# Designing a nanobody against a Hymenobacter barstar domain-containing protein

Target, a barstar (barnase inhibitor) domain-containing protein from Hymenobacter: MALDVYWKNYQTASKLGSIEIDTPLENLLYDFGQQVGFPVDPYGSTRLYPTQWERLIVMADSSGFPTQQLRHIQAAIPADQPQGILILEGD

Starting nanobody, numbered sequentially like the target: QVQLVESGGGLVQAGGSLRLSCAASGYIDSVLAYGWFRQAPGKEREGVAAMFSDSPNPLYADSVKGRFTISRDKGKNTVYLQMDSLKPEDTATYYCAAYLLDSAGRLYYQWGQGTQVTVSS

Structure prediction before any mutation:
């Protein structure tokens, strides 16, 4: 099972990458949801701002969750189009 | 700029406790989160605990959950790491970190100089 991450702005949508859904990721996303005040269902759909993705990276880094794929996804955000969102799609 | 100064490290026997302090100064209003990292000789620096400025919910690495507690005294601009039930594998240099955003909104870290914790068996 994978959590797919897309970039969407007013005119385009593209896939940034995917993360395997496992217990460590579920725990990370649960903790994230508690901090930001809305749940992140790894089997559903969630919208995040780029600054919230940065927060997720900080949370992962600080709790020993591997950050390589999270940082890869962040690096794939188009540098010349900062006015978009990340869409997280489970299944 | 943010300056971070750690203190409270030392030599302690296994099962003992230490409390690390991190005094923050400078433009601290922009700090997103504070964290503790550690680095043992020959190993990569690893995250231990963090606390976001806008959340009461601290974060911990699995290896320290139930043993370490991060806390913050907002009035003193100081972050603490209470370390209980210490083990020899906790031996490392411990670093305080501040998570910040630059003018482009990109995340970066400011680091302290570190404080040594040595746990003898």
């Amino acid at each position: 099972m994978a959590l797919d991450v897309y970039w969407k702005n007013y005119q385009t949508a593209s896939k940034l990458g995917s993360i395997e859904i496992d217990t460590p990721l579920e725990n990370l996303l649960y903790d994230f949801g508690q901090q930001v005040g809305f749940p992140v269902d790894p089997y559903g759909s969630t919208r995040l701002y780029p600054t919230q993705w940065e927060r997720l990276i900080v949370m992962a880094d600080s709790s020993g969750f591997p950050t390589q794929q999270l940082r890869h996804i962040q690096a794939a955000i188009p540098a010349d189009q900062p006015q978009g969102i990340l869409i997280l799609e489970g299944d | 700029q943010v300056q971070l100064v750690e203190s409270g490290g030392g030599l302690v026997q296994a099962g003992g406790s230490l409390r690390l302090s991190c005094a923050a100064s400078g433009y601290i209003d922009s700090v997103l989160a504070y964290g503790w990292f550690r680095q043992a000789p020959g190993k990569e620096r690893e995250g231990v605990a963090a606390m976001f400025s806008d959340s009461p919910n601290p974060l911990y690495a699995d290896s320290v959950k139930g043993r370490f507690t991060i806390s913050r005294d907002k009035g003193k601009n100081t972050v603490y790491l209470q370390m209980d039930s210490l083990k020899p594998e906790d031996t490392a240099t411990y670093y305080c970190a501040a998570y910040l955003l630059d003018s482009a909104g990109r995340l970066y870290y400011q680091w302290g100089q570190g404080t040594q914790v040595t746990v003898s068996s």

Every structure and binding outcome here is computed, not measured.

## CDR2 and CDR3 at the target's helical face

Q: Is the nanobody with Phe52Tyr+Tyr109Glu predicted to bind more tightly than the starting design, our current lead?

A: No, predicted binding is far weaker, and no reliable complex emerges. In the lead, CDR2's Phe52 rests against target Arg55, Val58 and Met59, while CDR3's Tyr109 hydrogen-bonds to target Asp61. A hydroxyl may fit poorly in that greasy patch, and glutamate may repel Asp61, but either mutation could be responsible.

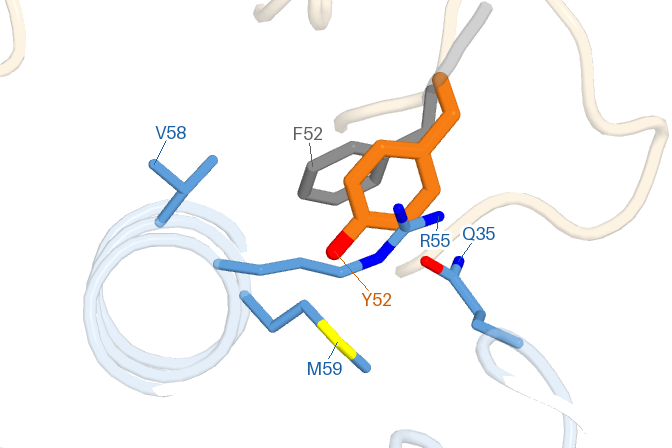
Phe52Tyr overlaid on the lead's pose near target Arg55, Val58 and Met59, with the old side chain gray, the new orange and target residues blue. In every panel, a dashed line is a polar contact in that particular model; some don't hold up in repeat predictions, and the text doesn't count them.

Q: Does Tyr99Glu+Tyr109Phe favour or disfavour binding?

A: It strongly disfavours predicted binding, leaving the placement uncertain. CDR3's Tyr99 covers target Val58 and hydrogen-bonds to Ser62. Glutamate would replace that ring with a negative charge, while Phe109 lacks the hydroxyl that reaches target Asp61.

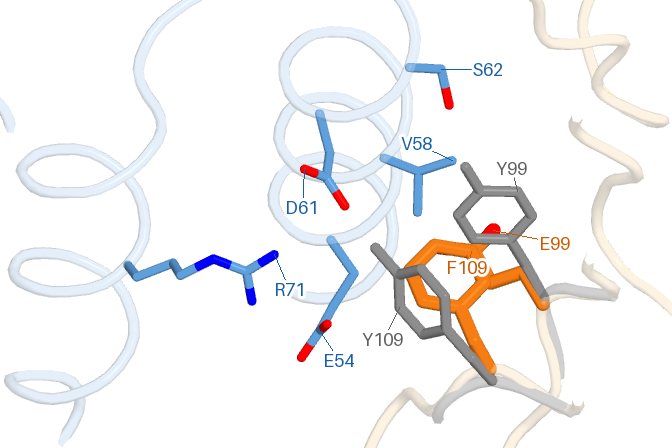
Tyr99Glu+Tyr109Phe overlaid on the lead's pose near target Val58, Asp61 and Ser62.

Q: Can we order Tyr99His without expecting to lose binding?

A: Yes, predicted binding holds steady. Histidine keeps the contact with target Val58 but loses the hydrogen bond to Ser62, while binder Ser55 gains one to target Gln35. A smaller ring apparently suffices, but without a gain we keep Tyr99.

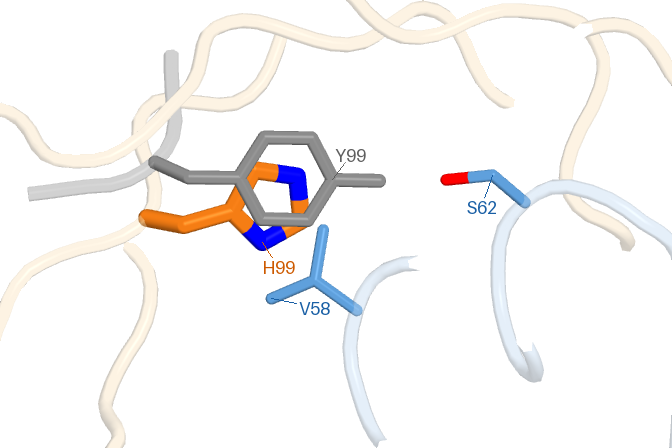
Tyr99His beside target Val58 and Ser62.

Q: Up, down or flat: binding after Phe52Trp+Tyr99Lys?

A: Sharply down in the prediction, with no dependable binding geometry. Both original rings touch target Val58. Tryptophan may be too bulky, or lysine's charge may be unwelcome beside that hydrophobic residue; this candidate cannot separate the two.

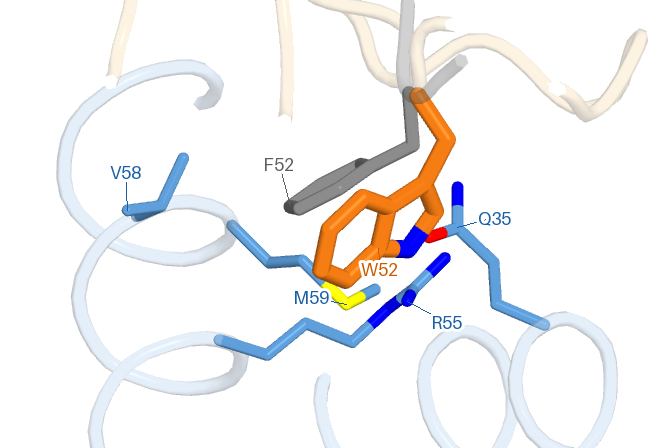
Phe52Trp overlaid on the lead's pose near target Arg55, Val58 and Met59.

Q: Does Asn57Tyr+Leu59Ser bind the target more tightly than the current lead?

A: Yes, it is predicted to, and it becomes the lead. Tyr57 in CDR2 keeps the backbone hydrogen bond to target Gln35 and adds packing against it. Binder position 59 trades leucine's contact with target Met59 for a serine hydrogen bond to Ser62. Binder Ser55 also bonds to Gln35, and Tyr99 switches its hydrogen bond from target Ser62 to Asp61. The gain may come from any of these changes.

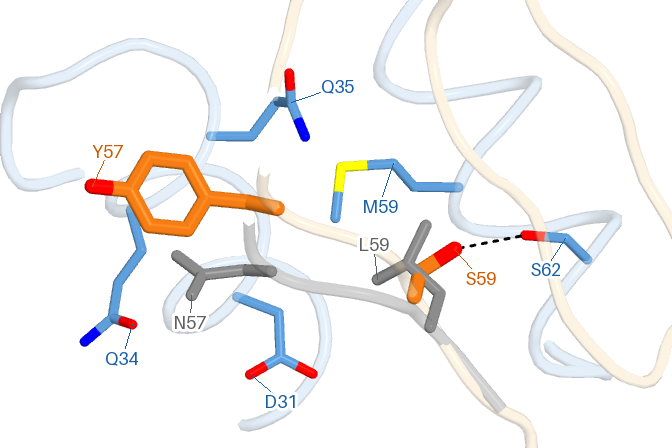
Asn57Tyr+Leu59Ser near target Gln35, Met59 and Ser62.

Q: What does Tyr99Ser+Gly105Leu do for binding?

A: It is predicted to disfavour it heavily, and the complex becomes uncertain. Serine is probably too short to replace Tyr99 against target Val58 and Asp61. Gly105 only grazes target Glu54 and Gln74, but leucine there could crowd them or strain CDR3.

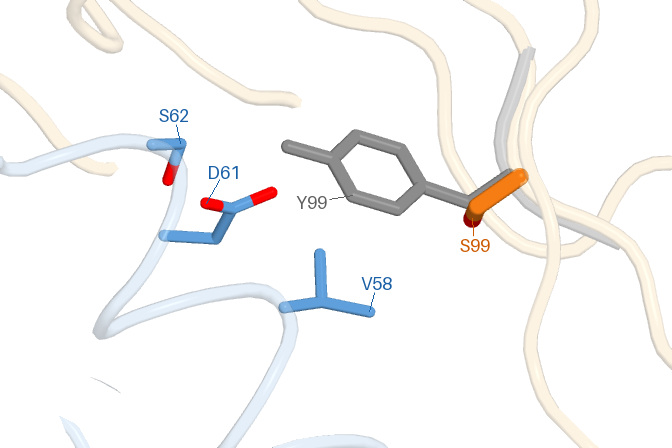
Tyr99Ser overlaid on the lead's pose near target Val58, Asp61 and Ser62.

## CDR1 and the neighbouring loops

Q: Could we order Leu32Phe without worrying about binding?

A: Yes, predicted binding improves greatly, and this is our new lead. Leu32 in CDR1 only brushes target Arg55 and Val58, whereas phenylalanine lies against both and against Glu54. The broader ring probably fills space along the helix, covering the valine and the nonpolar stems of the charged side chains. Framework Ala61 loses contact with target Ser63, evidently an affordable loss.

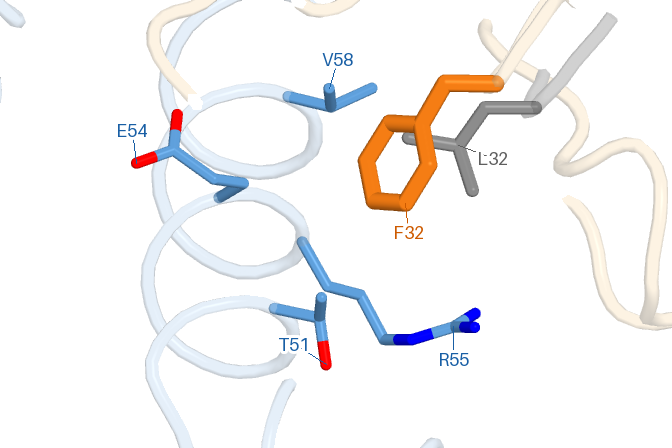
Leu32Phe beside target Glu54, Arg55 and Val58.

Q: Which way does binding move after Tyr57Asn+Ser59Asn?

A: Up, by prediction, so both mutations carry forward. Restored to asparagine, binder position 57 loses its backbone hydrogen bond and scarcely reaches target Gln35. Asn59 keeps the contact with target Met59 that serine makes in this lead, but drops the bond to Ser62. These contacts do not explain the gain, though they suggest neither bond is essential.

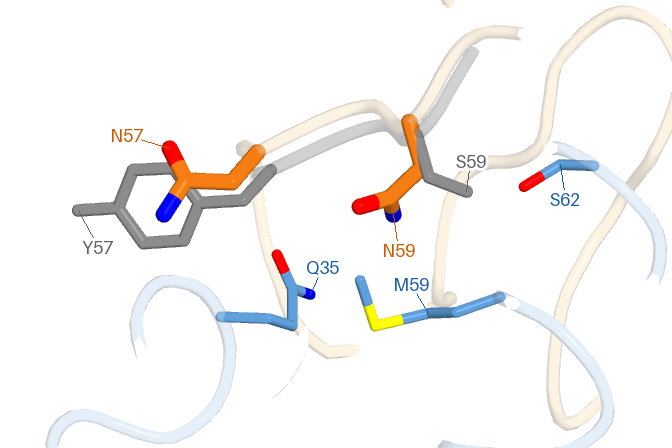
Tyr57Asn+Ser59Asn near target Gln35, Met59 and Ser62.

Q: Is Phe32Leu+Ala104Val a tighter binder than the current lead?

A: No, predicted binding is weaker, so the lead stays. Leucine gives up the ring's packing on target Glu54, Arg55 and Val58, retaining only a light touch on the latter two. CDR3 position 104 shifts from grazing target Gln74 to grazing Ala79, and binder Leu107 loses its backbone hydrogen bond to Glu54. Losing the ring is the likelier cause, given the earlier gain from Leu32Phe.

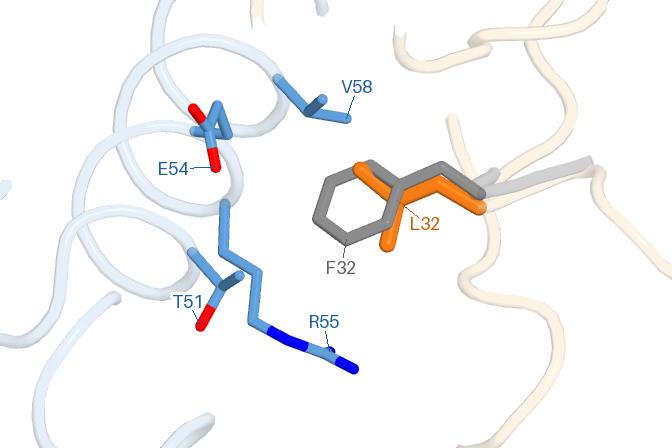
Phe32Leu beside target Glu54, Arg55 and Val58.

Q: Does Ala33Met+Asn59Asp help or hinder binding?

A: It hinders predicted binding severely, and no trustworthy arrangement is found. CDR1's Ala33 already touches target Val58, so methionine may lack room. Aspartate, meanwhile, would put a charge against hydrophobic target Met59. Either could account for the loss.

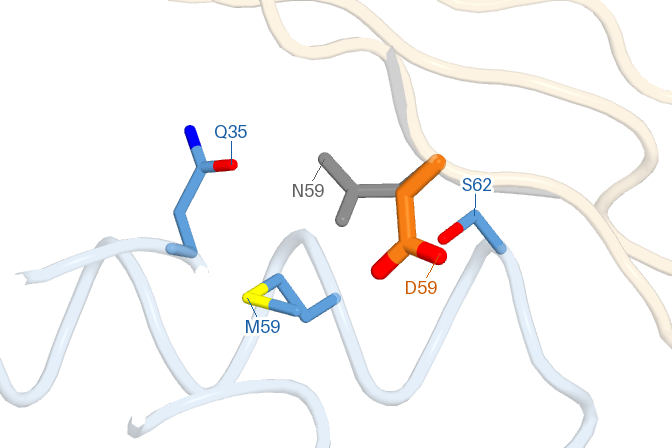
Asn59Asp overlaid on the lead's pose near target Gln35, Met59 and Ser62.

## The polar contacts of CDR3 and CDR2

Q: Can we order Arg106Val and expect to keep binding?

A: No, predicted binding drops steeply, and the nanobody has no well-defined position. Arg106 in CDR3 lies along target Gln74 and Ala75, hydrogen-bonding to Gln74 and to the backbone of Ala75. Valine has neither the reach nor the side-chain donors for this. As the only mutation here, it marks Arg106 as a likely anchor.

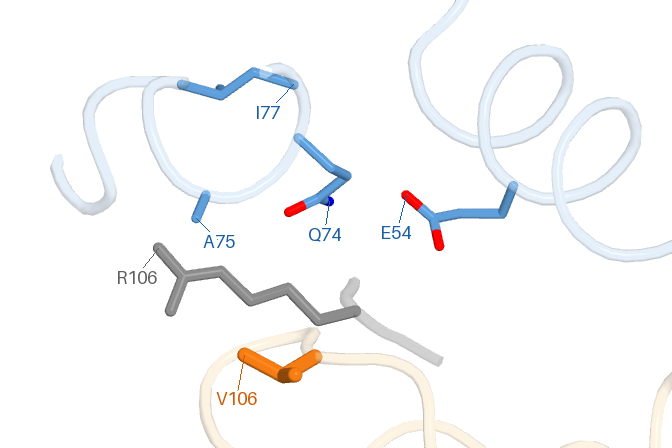
Arg106Val overlaid on the lead's pose near target Gln74 and Ala75.

Q: Up, down or flat for Phe52Glu+Asp54Trp?

A: Far down, as computed, with no convincing complex. In the lead, Phe52 touches target Gln35, Arg55, Val58 and Met59, and binder Asp54 forms a salt bridge with Arg55. This candidate removes both the ring and the bridging acid. Moving the acid to 52 and an aromatic to 54 apparently does not replace them.

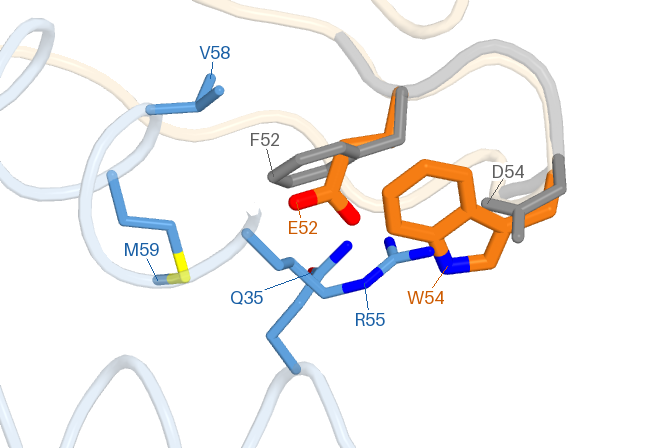
Phe52Glu+Asp54Trp overlaid on the lead's pose near target Arg55, Val58 and Met59.

## Around target Val58 and Met59

Q: Does Phe32Leu alone bind more tightly than the current lead?

A: No, it is predicted to bind far more weakly. Where phenylalanine covers target Glu54, Arg55 and Val58, leucine just skims Val58, and binder Arg106 also loses its packing against target Ala75. This single reversal confirms the ring's value in the models and suggests that it helps seat the wider interface.

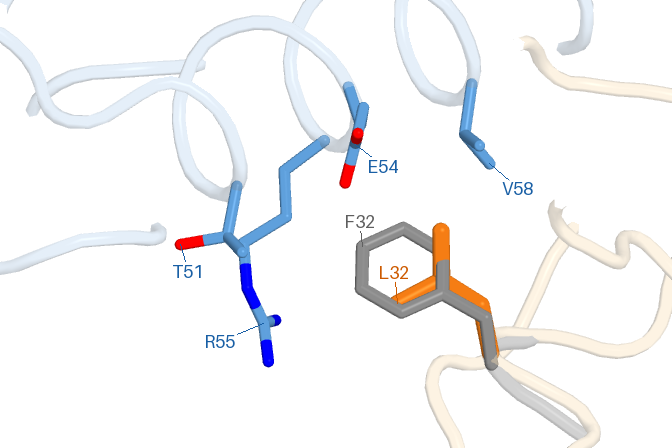
Phe32Leu beside target Glu54, Arg55 and Val58.

Q: Is binding favoured or disfavoured by Asn59Leu+Ala104Val?

A: Neither; predicted binding is essentially unchanged, and we keep the lead. Leucine touches target Met59 just as asparagine does. Val104 settles against target Ala79, where alanine only grazed Gln74. Both positions seem tolerant, although opposing effects could be cancelling.

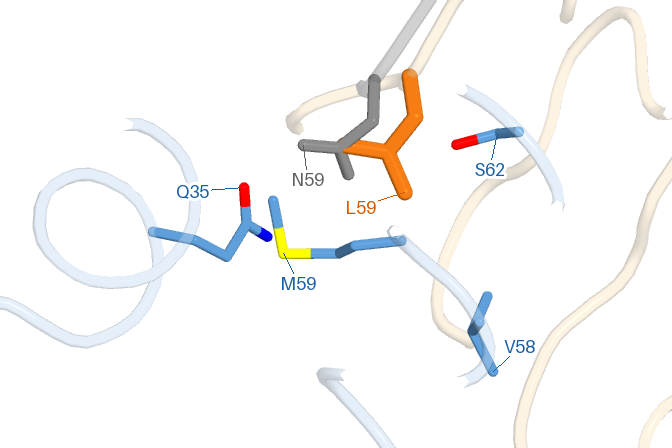
Asn59Leu near target Val58, Met59 and Ser62.

Q: Is Tyr99Trp+Leu101Phe safe to order?

A: No, binding is expected to fall sharply, and the docking becomes unreliable. Tyr99 sits against target Val58 and Asp61 and hydrogen-bonds to the latter, while CDR3's Leu101 touches target Glu54. Enlarging both may overcrowd the interface, and tryptophan also lacks tyrosine's hydroxyl.

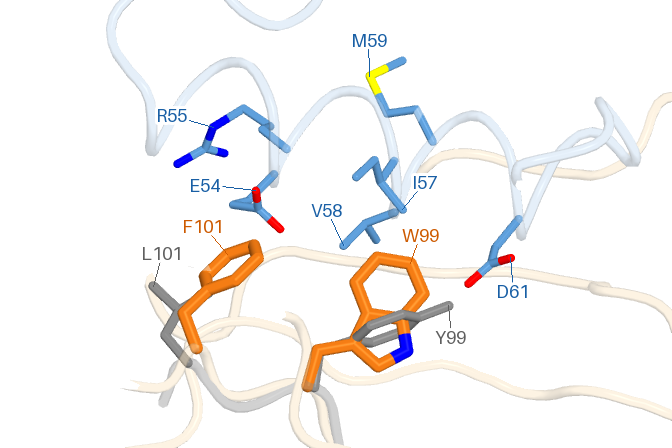
Tyr99Trp+Leu101Phe overlaid on the lead's pose near target Glu54, Val58 and Asp61.

Q: Where does binding go after Phe32Lys+Ala50Leu?

A: Far down in the prediction. Lys32 makes no lasting target contact, giving up the ring's hold on Glu54, Arg55 and Val58. In CDR2, Leu50 presses against target Val58, Met59 and Ser62, where alanine had only faint contact with Val58 and Ser62. Binder Phe37 shifts from target Asp61 to Ser62, binder Ala61 loses its backbone bond to Ser62, and Arg106 loses packing against target Gln74. The missing ring probably hurts, and leucine may also wedge the partners apart.

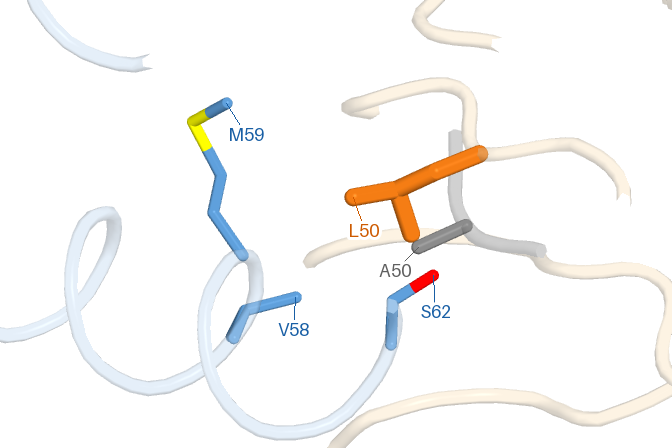
Ala50Leu beside target Val58, Met59 and Ser62.

## What this target wants from a binder

The best design is the Tyr57Asn+Ser59Asn candidate, which differs from the start only by Leu32Phe+Leu59Asn. It has a confidently modelled interface and is predicted to bind far better than the start.

Final nanobody: QVQLVESGGGLVQAGGSLRLSCAASGYIDSVFAYGWFRQAPGKEREGVAAMFSDSPNPNYADSVKGRFTISRDKGKNTVYLQMDSLKPEDTATYYCAAYLLDSAGRLYYQWGQGTQVTVSS

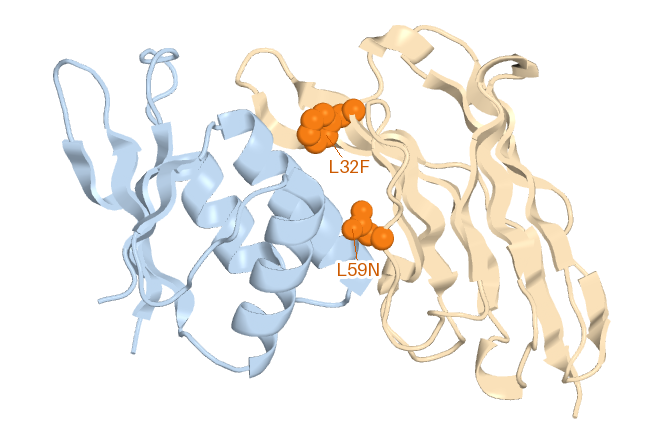
The final complex, with the target pale blue, the binder pale orange and side chains that differ from the start as orange spheres.

The predictions favour close, largely hydrophobic coverage of the helix around target Val58, supplied by binder Phe32, Ala33, Phe52, Tyr99 and Leu107. The clearest preference is for phenylalanine over leucine at binder position 32. Position 99 works with tyrosine or histidine, and position 59 accepts uncharged side chains such as asparagine, serine or leucine.

Around that core, the favoured design keeps specific polar partners. Binder Arg106, the best supported, reaches target Gln74 and Ala75. Binder Asp54 pairs with target Arg55, Tyr99 and Tyr109 bond to target Asp61, and Tyr109 also bonds to target Arg71. From the framework, Phe37 touches target Asp61 and Ala61 forms a backbone bond with target Ser62.

The predictions argue against replacing Phe32 with leucine or Arg106 with valine. More tentatively, because these mutations came in pairs, they discourage charges at binder positions 32, 52, 59, 99 and 109, and extra bulk at 33, 50, 52, 99 and 101.